The target is a transcriptional regulator for iron transport and metabolism from Bacillota.

Target sequence: MQIAEVLQKLEQGARRLTPQREVIIRLFAEHPGRHLSAEEVHALVKEEASEIGLATVYRTLELLTELGILQRINFGDGRARYELNQEEPHRHHHLVCMRCGRVEEYGEDLLDSLEGRILEERGFKVLDHELKFYGLCRSCQKAQGHH

Starting minibinder sequence: PSEEERRERERAIAHLLIRILDRMDRRWERRVERNRGTPEGELFQRLYEEIKRENSEEKERLRERLREL

Predicted starting complex, target first:
Amino acid sequence: MQIAEVLQKLEQGARRLTPQREVIIRLFAEHPGRHLSAEEVHALVKEEASEIGLATVYRTLELLTELGILQRINFGDGRARYELNQEEPHRHHHLVCMRCGRVEEYGEDLLDSLEGRILEERGFKVLDHELKFYGLCRSCQKAQGHH
Amino acid sequence: PSEEERRERERAIAHLLIRILDRMDRRWERRVERNRGTPEGELFQRLYEEIKRENSEEKERLRERLREL
Repeated sequence: MQIAEVLQKLEQGARRLTPQREVIIRLFAEHPGRHLSAEEVHALVKEEASEIGLATVYRTLELLTELGILQRINFGDGRARYELNQEEPHRHHHLVCMRCGRVEEYGEDLLDSLEGRILEERGFKVLDHELKFYGLCRSCQKAQGHH
Repeated sequence: PSEEERRERERAIAHLLIRILDRMDRRWERRVERNRGTPEGELFQRLYEEIKRENSEEKERLRERLREL
């Protein structure tokens, strides 16, 4: 829904979407909450449009990120992931697996009370925040915890 | 919105896109240089050449549109 409005604004600005860009944008709209690398996007879109090359995927992801439609999540020495940018971006936090790079989303409800405590204890009014948690996903925990 | 307001917006968007494509070219150039001499560097060089070519074509289309506005 929000993606369709952004796409319409781009088209109204005399910038036509190529069929390749439309396929990629639609992929993210159909899989909300997914965090995908360029290679994963390429593999998924090849099922629908086999002629789309990896270079086209990189160009599209980087363009959409610069336009604010996607958000890039960098993992230092790992692969960058991309996700659909939300109208309320401060409501989504990320759990980053340090081993496999999997990114999961975590809800925001707990931070209202923390922000209240910070104001009460420190007199600092929190206007915005960004949280990333680094750890091990369930699968990687099992791989490390052998018996 | 007036016709002139729509043209001004279209000009602004075209200029923004050209800057984004220029930044992308520079980012890829740096990525290739950082990976020079590795197997990944060969892949990145091929990607960069294709990305730069496609960006150049899109920038030319945008510049031509700007001349029409």

All structures here are computer models, and the binding outcomes drawn from them are predicted rather than measured.

M24I/N55D is predicted to diminish binding sharply relative to the starting design, which serves as the reference until a mutant surpasses it. In the reference, Met24 on binder helix 1 rests against target Arg59, Glu62 and Leu63, while Asn55 on helix 2 hydrogen-bonds to Arg59. The mutant cannot be placed reliably on the target, so its contacts are unknown. Branched isoleucine may fit poorly where flexible methionine lay, but either mutation could be responsible.

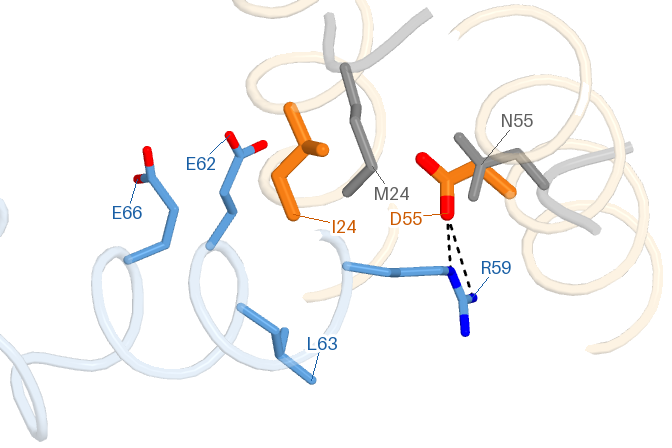
M24I/N55D near target Arg59, Glu62, Leu63 and Glu66, with old side chains gray, new ones orange and target residues blue. Throughout, dashed lines are the polar contacts of just the one model drawn; some don't hold up in repeat predictions, and the text doesn't count them.

E50S/E54Q scores far below the reference. Binder Glu50 originally touches target Ala55, and Glu54 forms a salt bridge with target Arg59. Shortening one side chain and neutralizing the other leaves no dependable model, so their separate effects are unclear.

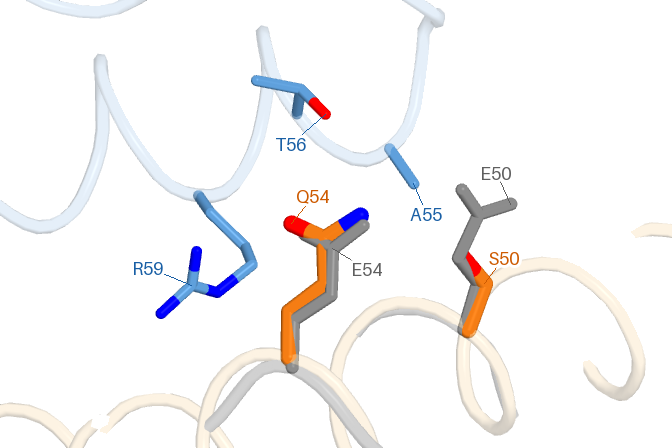
E50S/E54Q overlaid on the reference, with target Ala55, Thr56 and Arg59.

R23A/W28F/R31K brings a large predicted loss. Binder Arg23 and Arg31 pair with target Glu66 and Glu62, respectively, while Trp28 lies against target Tyr58 and hydrogen-bonds to Glu62. The new arrangement is uncertain, but alanine has no charge and phenylalanine's ring has no hydrogen-bond donor, so the hold on this acidic patch probably suffers even though lysine stays positive.

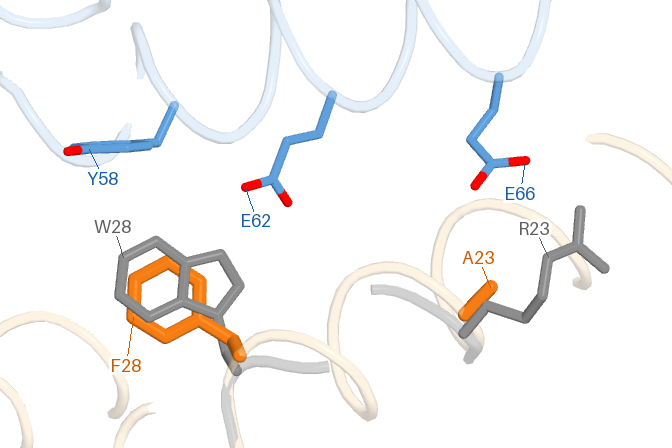
R23A/W28F overlaid on the reference, with target Tyr58, Glu62 and Glu66.

With M24V/E54R, predicted binding falls steeply, and no convincing complex emerges. Valine may be too short to span target Arg59, Glu62 and Leu63 as methionine does. Arginine at binder position 54 also replaces an attraction to Arg59 with a likely repulsion.

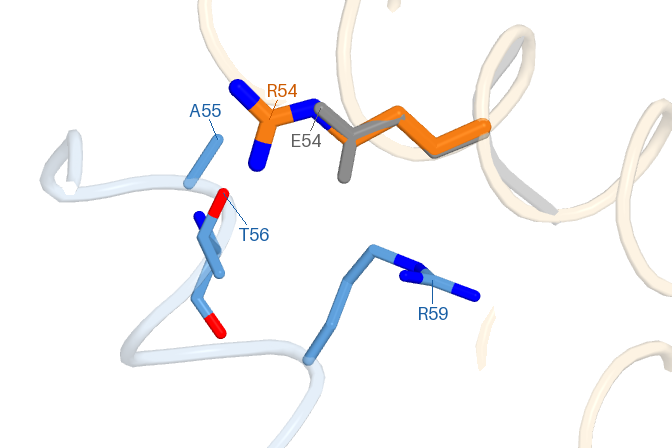
E54R overlaid on the reference, with target Ala55, Thr56 and Arg59.

R31L/L47F is predicted to diminish binding greatly. Leucine cannot keep binder Arg31's salt bridge to target Glu62, and phenylalanine may be too bulky where binder Leu47 nestles against target Leu54, Ala55 and Tyr58. Without a trustworthy structure, these explanations remain inferences.

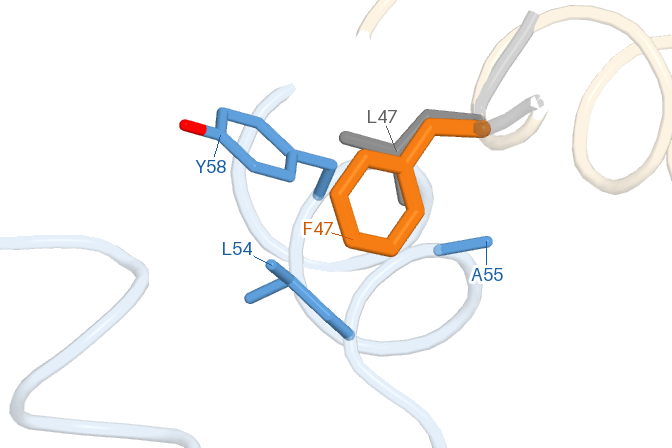
L47F overlaid on the reference, with target Leu54, Ala55 and Tyr58.

For E50W/E58Q, the result is a heavy predicted loss. Binder Glu58 bridges target Arg21 and Arg59, a job for which neutral glutamine lacks the charge. Tryptophan at position 50 might also crowd target Ala55, although the mutant's placement is too uncertain to tell.

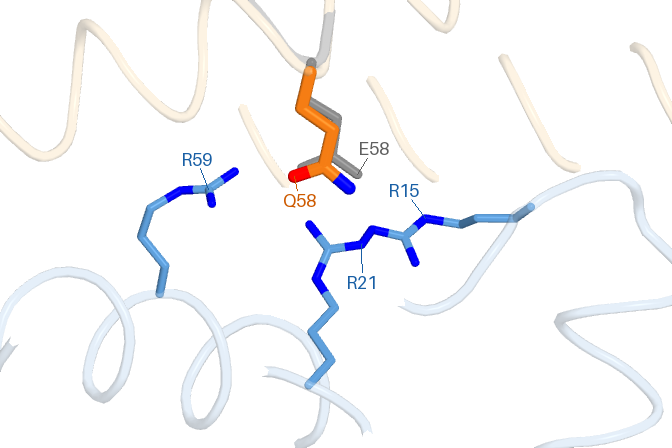
E58Q overlaid on the reference, with target Arg15, Arg21 and Arg59.

W28L/N55E scores far below the reference and yields no reliable complex. Leucine offers target Tyr58 less surface than tryptophan and cannot hydrogen-bond to target Glu62. Glutamate looks like a natural partner for target Arg59, but its extra length may spoil the geometry that binder Asn55 provides.

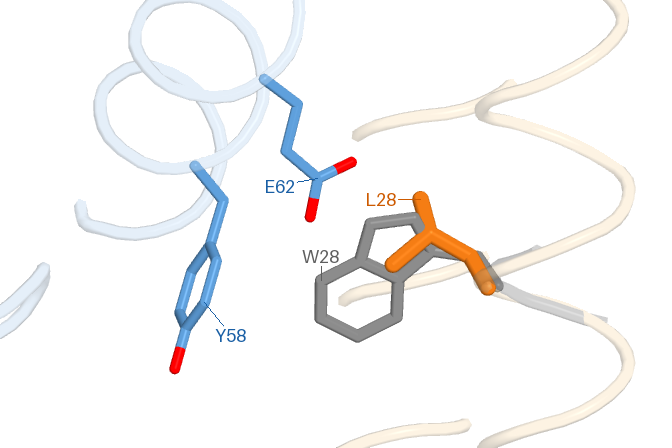
W28L overlaid on the reference, with target Tyr58 and Glu62.

L17F/D25V leaves predicted binding essentially unchanged. Binder Leu17 touches target Leu67, and phenylalanine reaches target Arg15 as well. Binder Ile13 and Ile20 pick up contacts with target Gly13 and Leu63, respectively, while position 25 has no lasting contact in either form. The added packing yields no net benefit, for reasons the contacts do not reveal, and the starting design remains the reference.

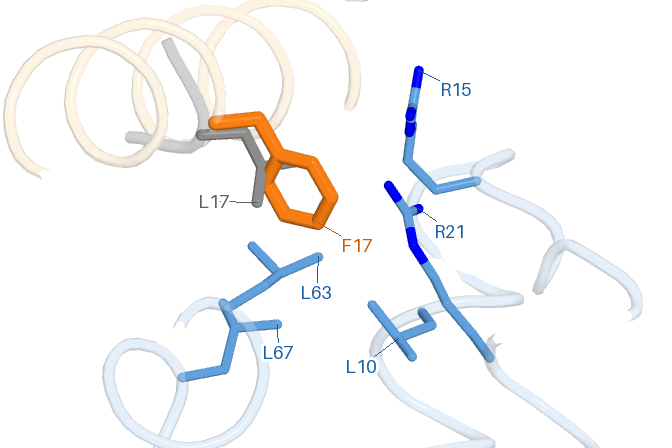
L17F among target Leu10, Arg15, Arg21, Leu63 and Leu67.

L17D/I51W/N55Q produces a severe predicted loss, with no clear binding geometry. Aspartate would put a charge against the target's nonpolar Leu67. Tryptophan may overfill binder Ile51's space beside target Ala55 and Arg59, and glutamine may shift the hydrogen bond that binder Asn55 makes to that arginine.

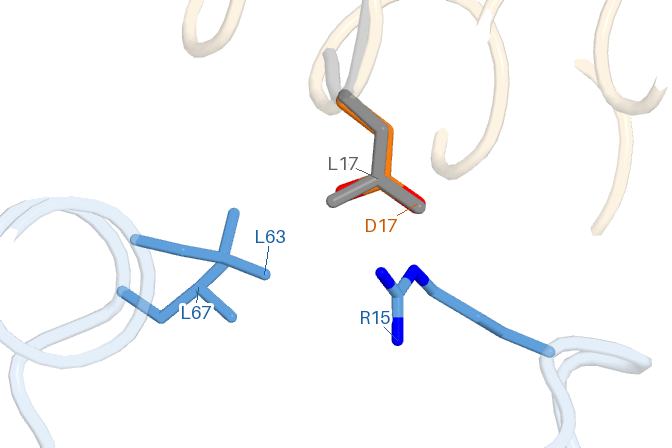
L17D overlaid on the reference, with target Arg15, Leu63 and Leu67.

I51T/E58R scores below the reference. Threonine offers less nonpolar surface to target Ala55 and Arg59, while arginine at binder position 58 would face the positive Arg21 and Arg59 that glutamate attracts. Both are plausible costs, though the model does not settle where this mutant sits.

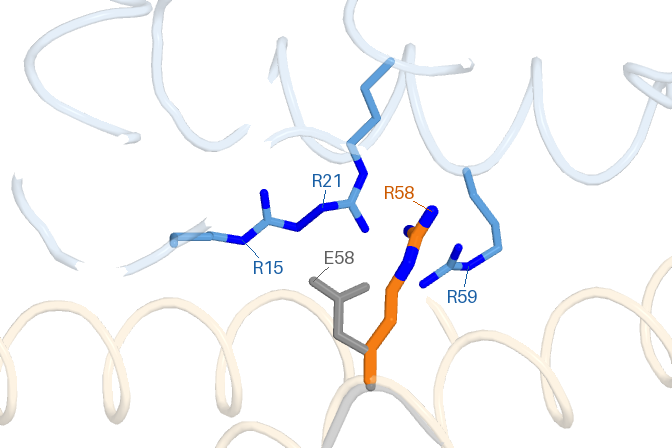
E58R overlaid on the reference, with target Arg15, Arg21 and Arg59.

L17F/E54Q is predicted to boost binding and becomes the reference. Where leucine met only target Leu67, binder Phe17 also reaches target Leu10, Arg15 and Leu63, suggesting that the ring fills this largely nonpolar patch better. Binder Gln54 still lies against target Arg59, exchanging the salt bridge for a hydrogen bond, so a charge here appears dispensable. Since L17F made no difference alongside D25V, the gain cannot be assigned to the ring alone.

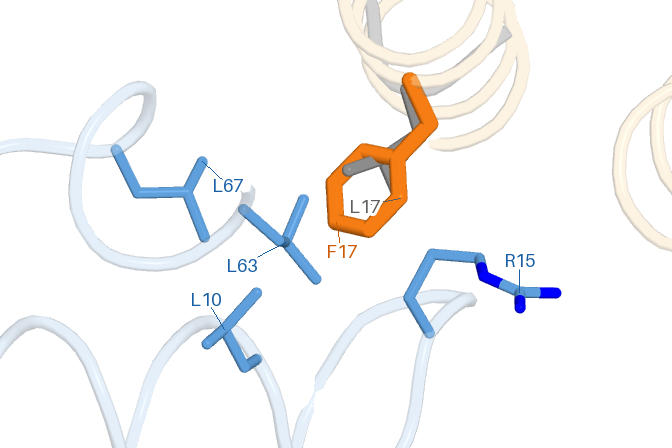
L17F among target Leu10, Arg15, Leu63 and Leu67.

R9L/L21F/E60A gives a predicted gain, and all three mutations are carried forward. Binder Arg9 had no stable partner, whereas Leu9 grazes target Lys9, Gln12 and Gly13. At binder position 21, leucine only brushed target Arg59, and phenylalanine extends that light contact to target Arg21 and Leu63. Position 60 stays out of the interface. Extra nonpolar coverage may help, but such faint contacts explain the gain only in part.

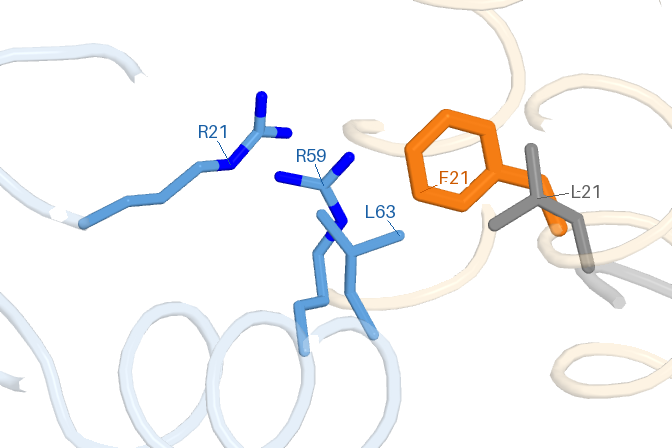
L21F near target Arg21, Arg59 and Leu63.

R27L/L47G scores far below this updated reference and has no well-defined complex. Binder Arg27 pairs with target Glu62 and Glu66, and leucine would forfeit both bridges, even if it eases repulsion from nearby target Arg72. Glycine removes the side chain that covers target Leu54, Ala55 and Tyr58, and its flexibility may loosen helix 2.

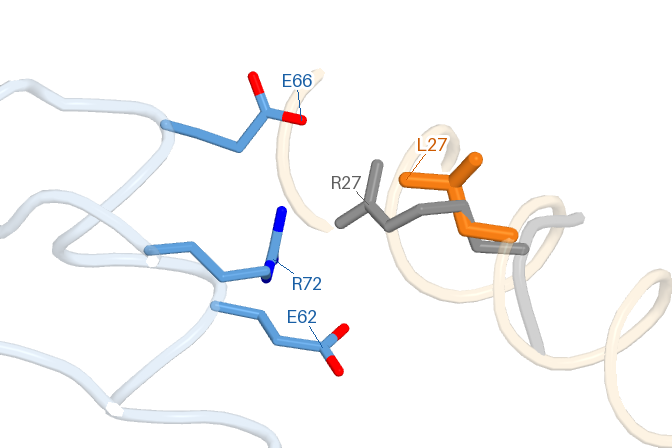
R27L overlaid on the reference, with target Glu62, Glu66 and Arg72.

H15N/E40D is predicted to diminish binding. Neither original binder residue contacts the target consistently, nor does Asn15, and Asp40 only skims target Arg79. The contacts do not explain the loss. One possibility is that asparagine and aspartate, both modest helix formers, make the binder's helices less stable.

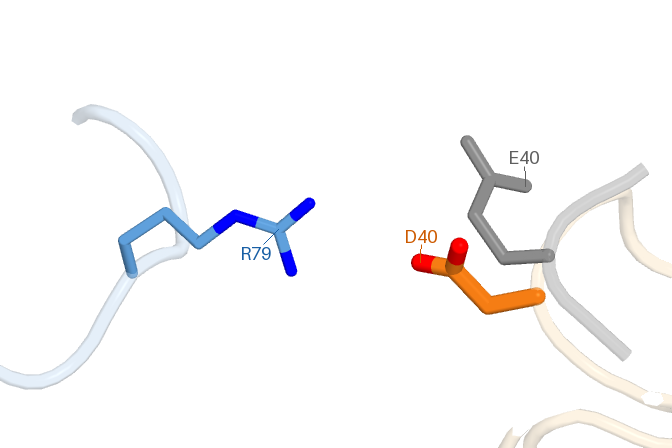
E40D near target Arg79.

F17L/L47K/L62Q causes a large predicted loss, leaving the binding geometry unresolved. Restoring leucine at binder position 17 probably surrenders the ring's wider packing, and Lys47 would bring a charge to target Leu54, Ala55 and Tyr58. Binder Leu62 has only a glancing contact with target Arg15, but its replacement could also contribute.

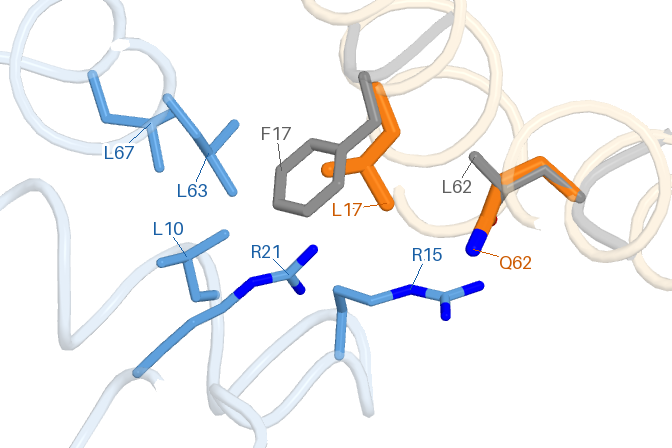
F17L/L62Q overlaid on the reference, with target Leu10, Arg15, Arg21, Leu63 and Leu67.

R34E/R61E scores above the reference and takes its place. Neither binder arginine had a lasting target contact; Glu34 likewise has none, and Glu61 just reaches target Arg15. Elsewhere, binder Glu58 gains a salt bridge to Arg15, and binder Glu10 gains packing against target Ala14. A more negative binder surface may suit the target's cluster of arginines, since charges can act without close contact.

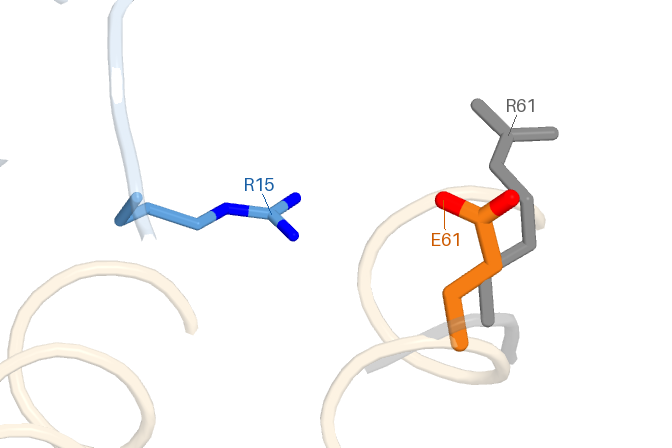
R61E near target Arg15.

With E10R/L47Q, predicted binding drops sharply, and the reference stands. Binder Glu10 sits against target Gly13 and Ala14, where arginine would add bulk and reverse the charge. Glutamine would put a polar amide in Leu47's place against target Leu54, Ala55 and Tyr58. Either could be harmful, and there is no reliable model to distinguish them.

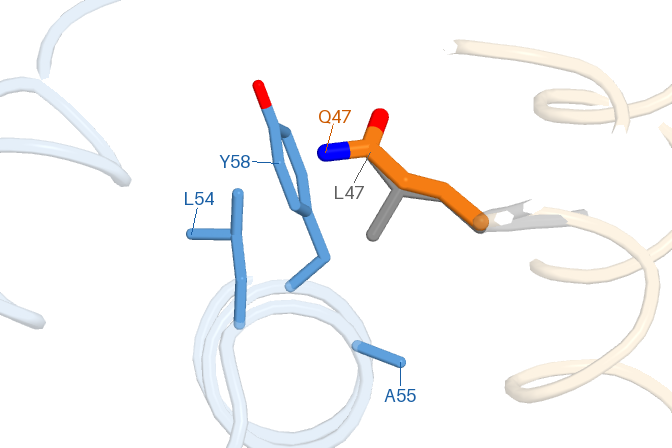
L47Q overlaid on the reference, with target Leu54, Ala55 and Tyr58.

The best design overall carries R9L/L17F/L21F/R34E/E54Q/E60A/R61E. It scores far above the starting design in predicted binding, and its interface is modeled with confidence.

Final sequence: PSEEERRELERAIAHLFIRIFDRMDRRWERRVEENRGTPEGELFQRLYEEIKRQNSEEKAELRERLREL

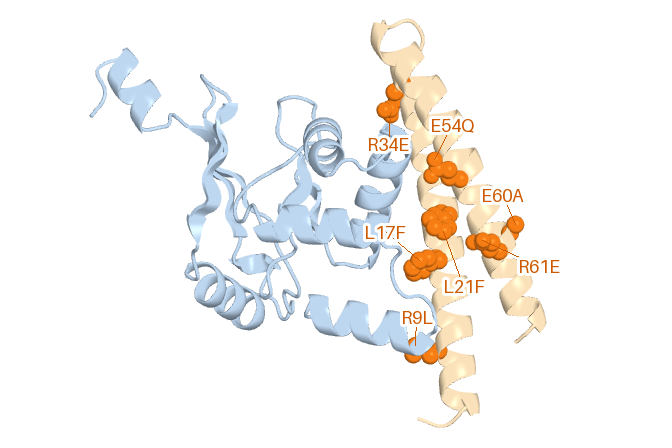
The whole final complex, with the target pale blue, the binder pale orange and side chains that differ from the start as orange spheres.

For this target, the predictions favor a binder that matches two nonpolar patches and two oppositely charged regions. On helix 1, they favor aromatic Phe17, flanked by Ile13 and Ile20, over the patch formed by target Leu10, Leu63 and Leu67. Binder Leu9 extends the packing to target Gln12 and Gly13, while Phe21 and Met24 lie against target Arg59. Farther along, target Glu62 and Glu66 are best served by positive binder Arg23, Arg27 and Arg31, together with the hydrogen-bonding ring of Trp28.

On helix 2, the predictions favor medium-sized nonpolar side chains, Leu47 and Ile51, on the patch around target Ala55. The amides of binder Gln54 and Asn55 both lie against target Arg59, hydrogen-bonding to Thr56 and Arg59, respectively, in the final model. Binder position 58 calls for a negative charge to engage target Arg15, Arg21 and Arg59, and glutamates at binder positions 34 and 61 are favored as a pair.

The predictions disfavor mutants that put charge into the nonpolar patches, remove the partners of the target's glutamates, neutralize or reverse binder Glu58, swap Met24 for a branched residue, or make Leu47 aromatic, polar or tiny. Because every mutant combines mutations, these preferences are firmer as an overall pattern than at any single position.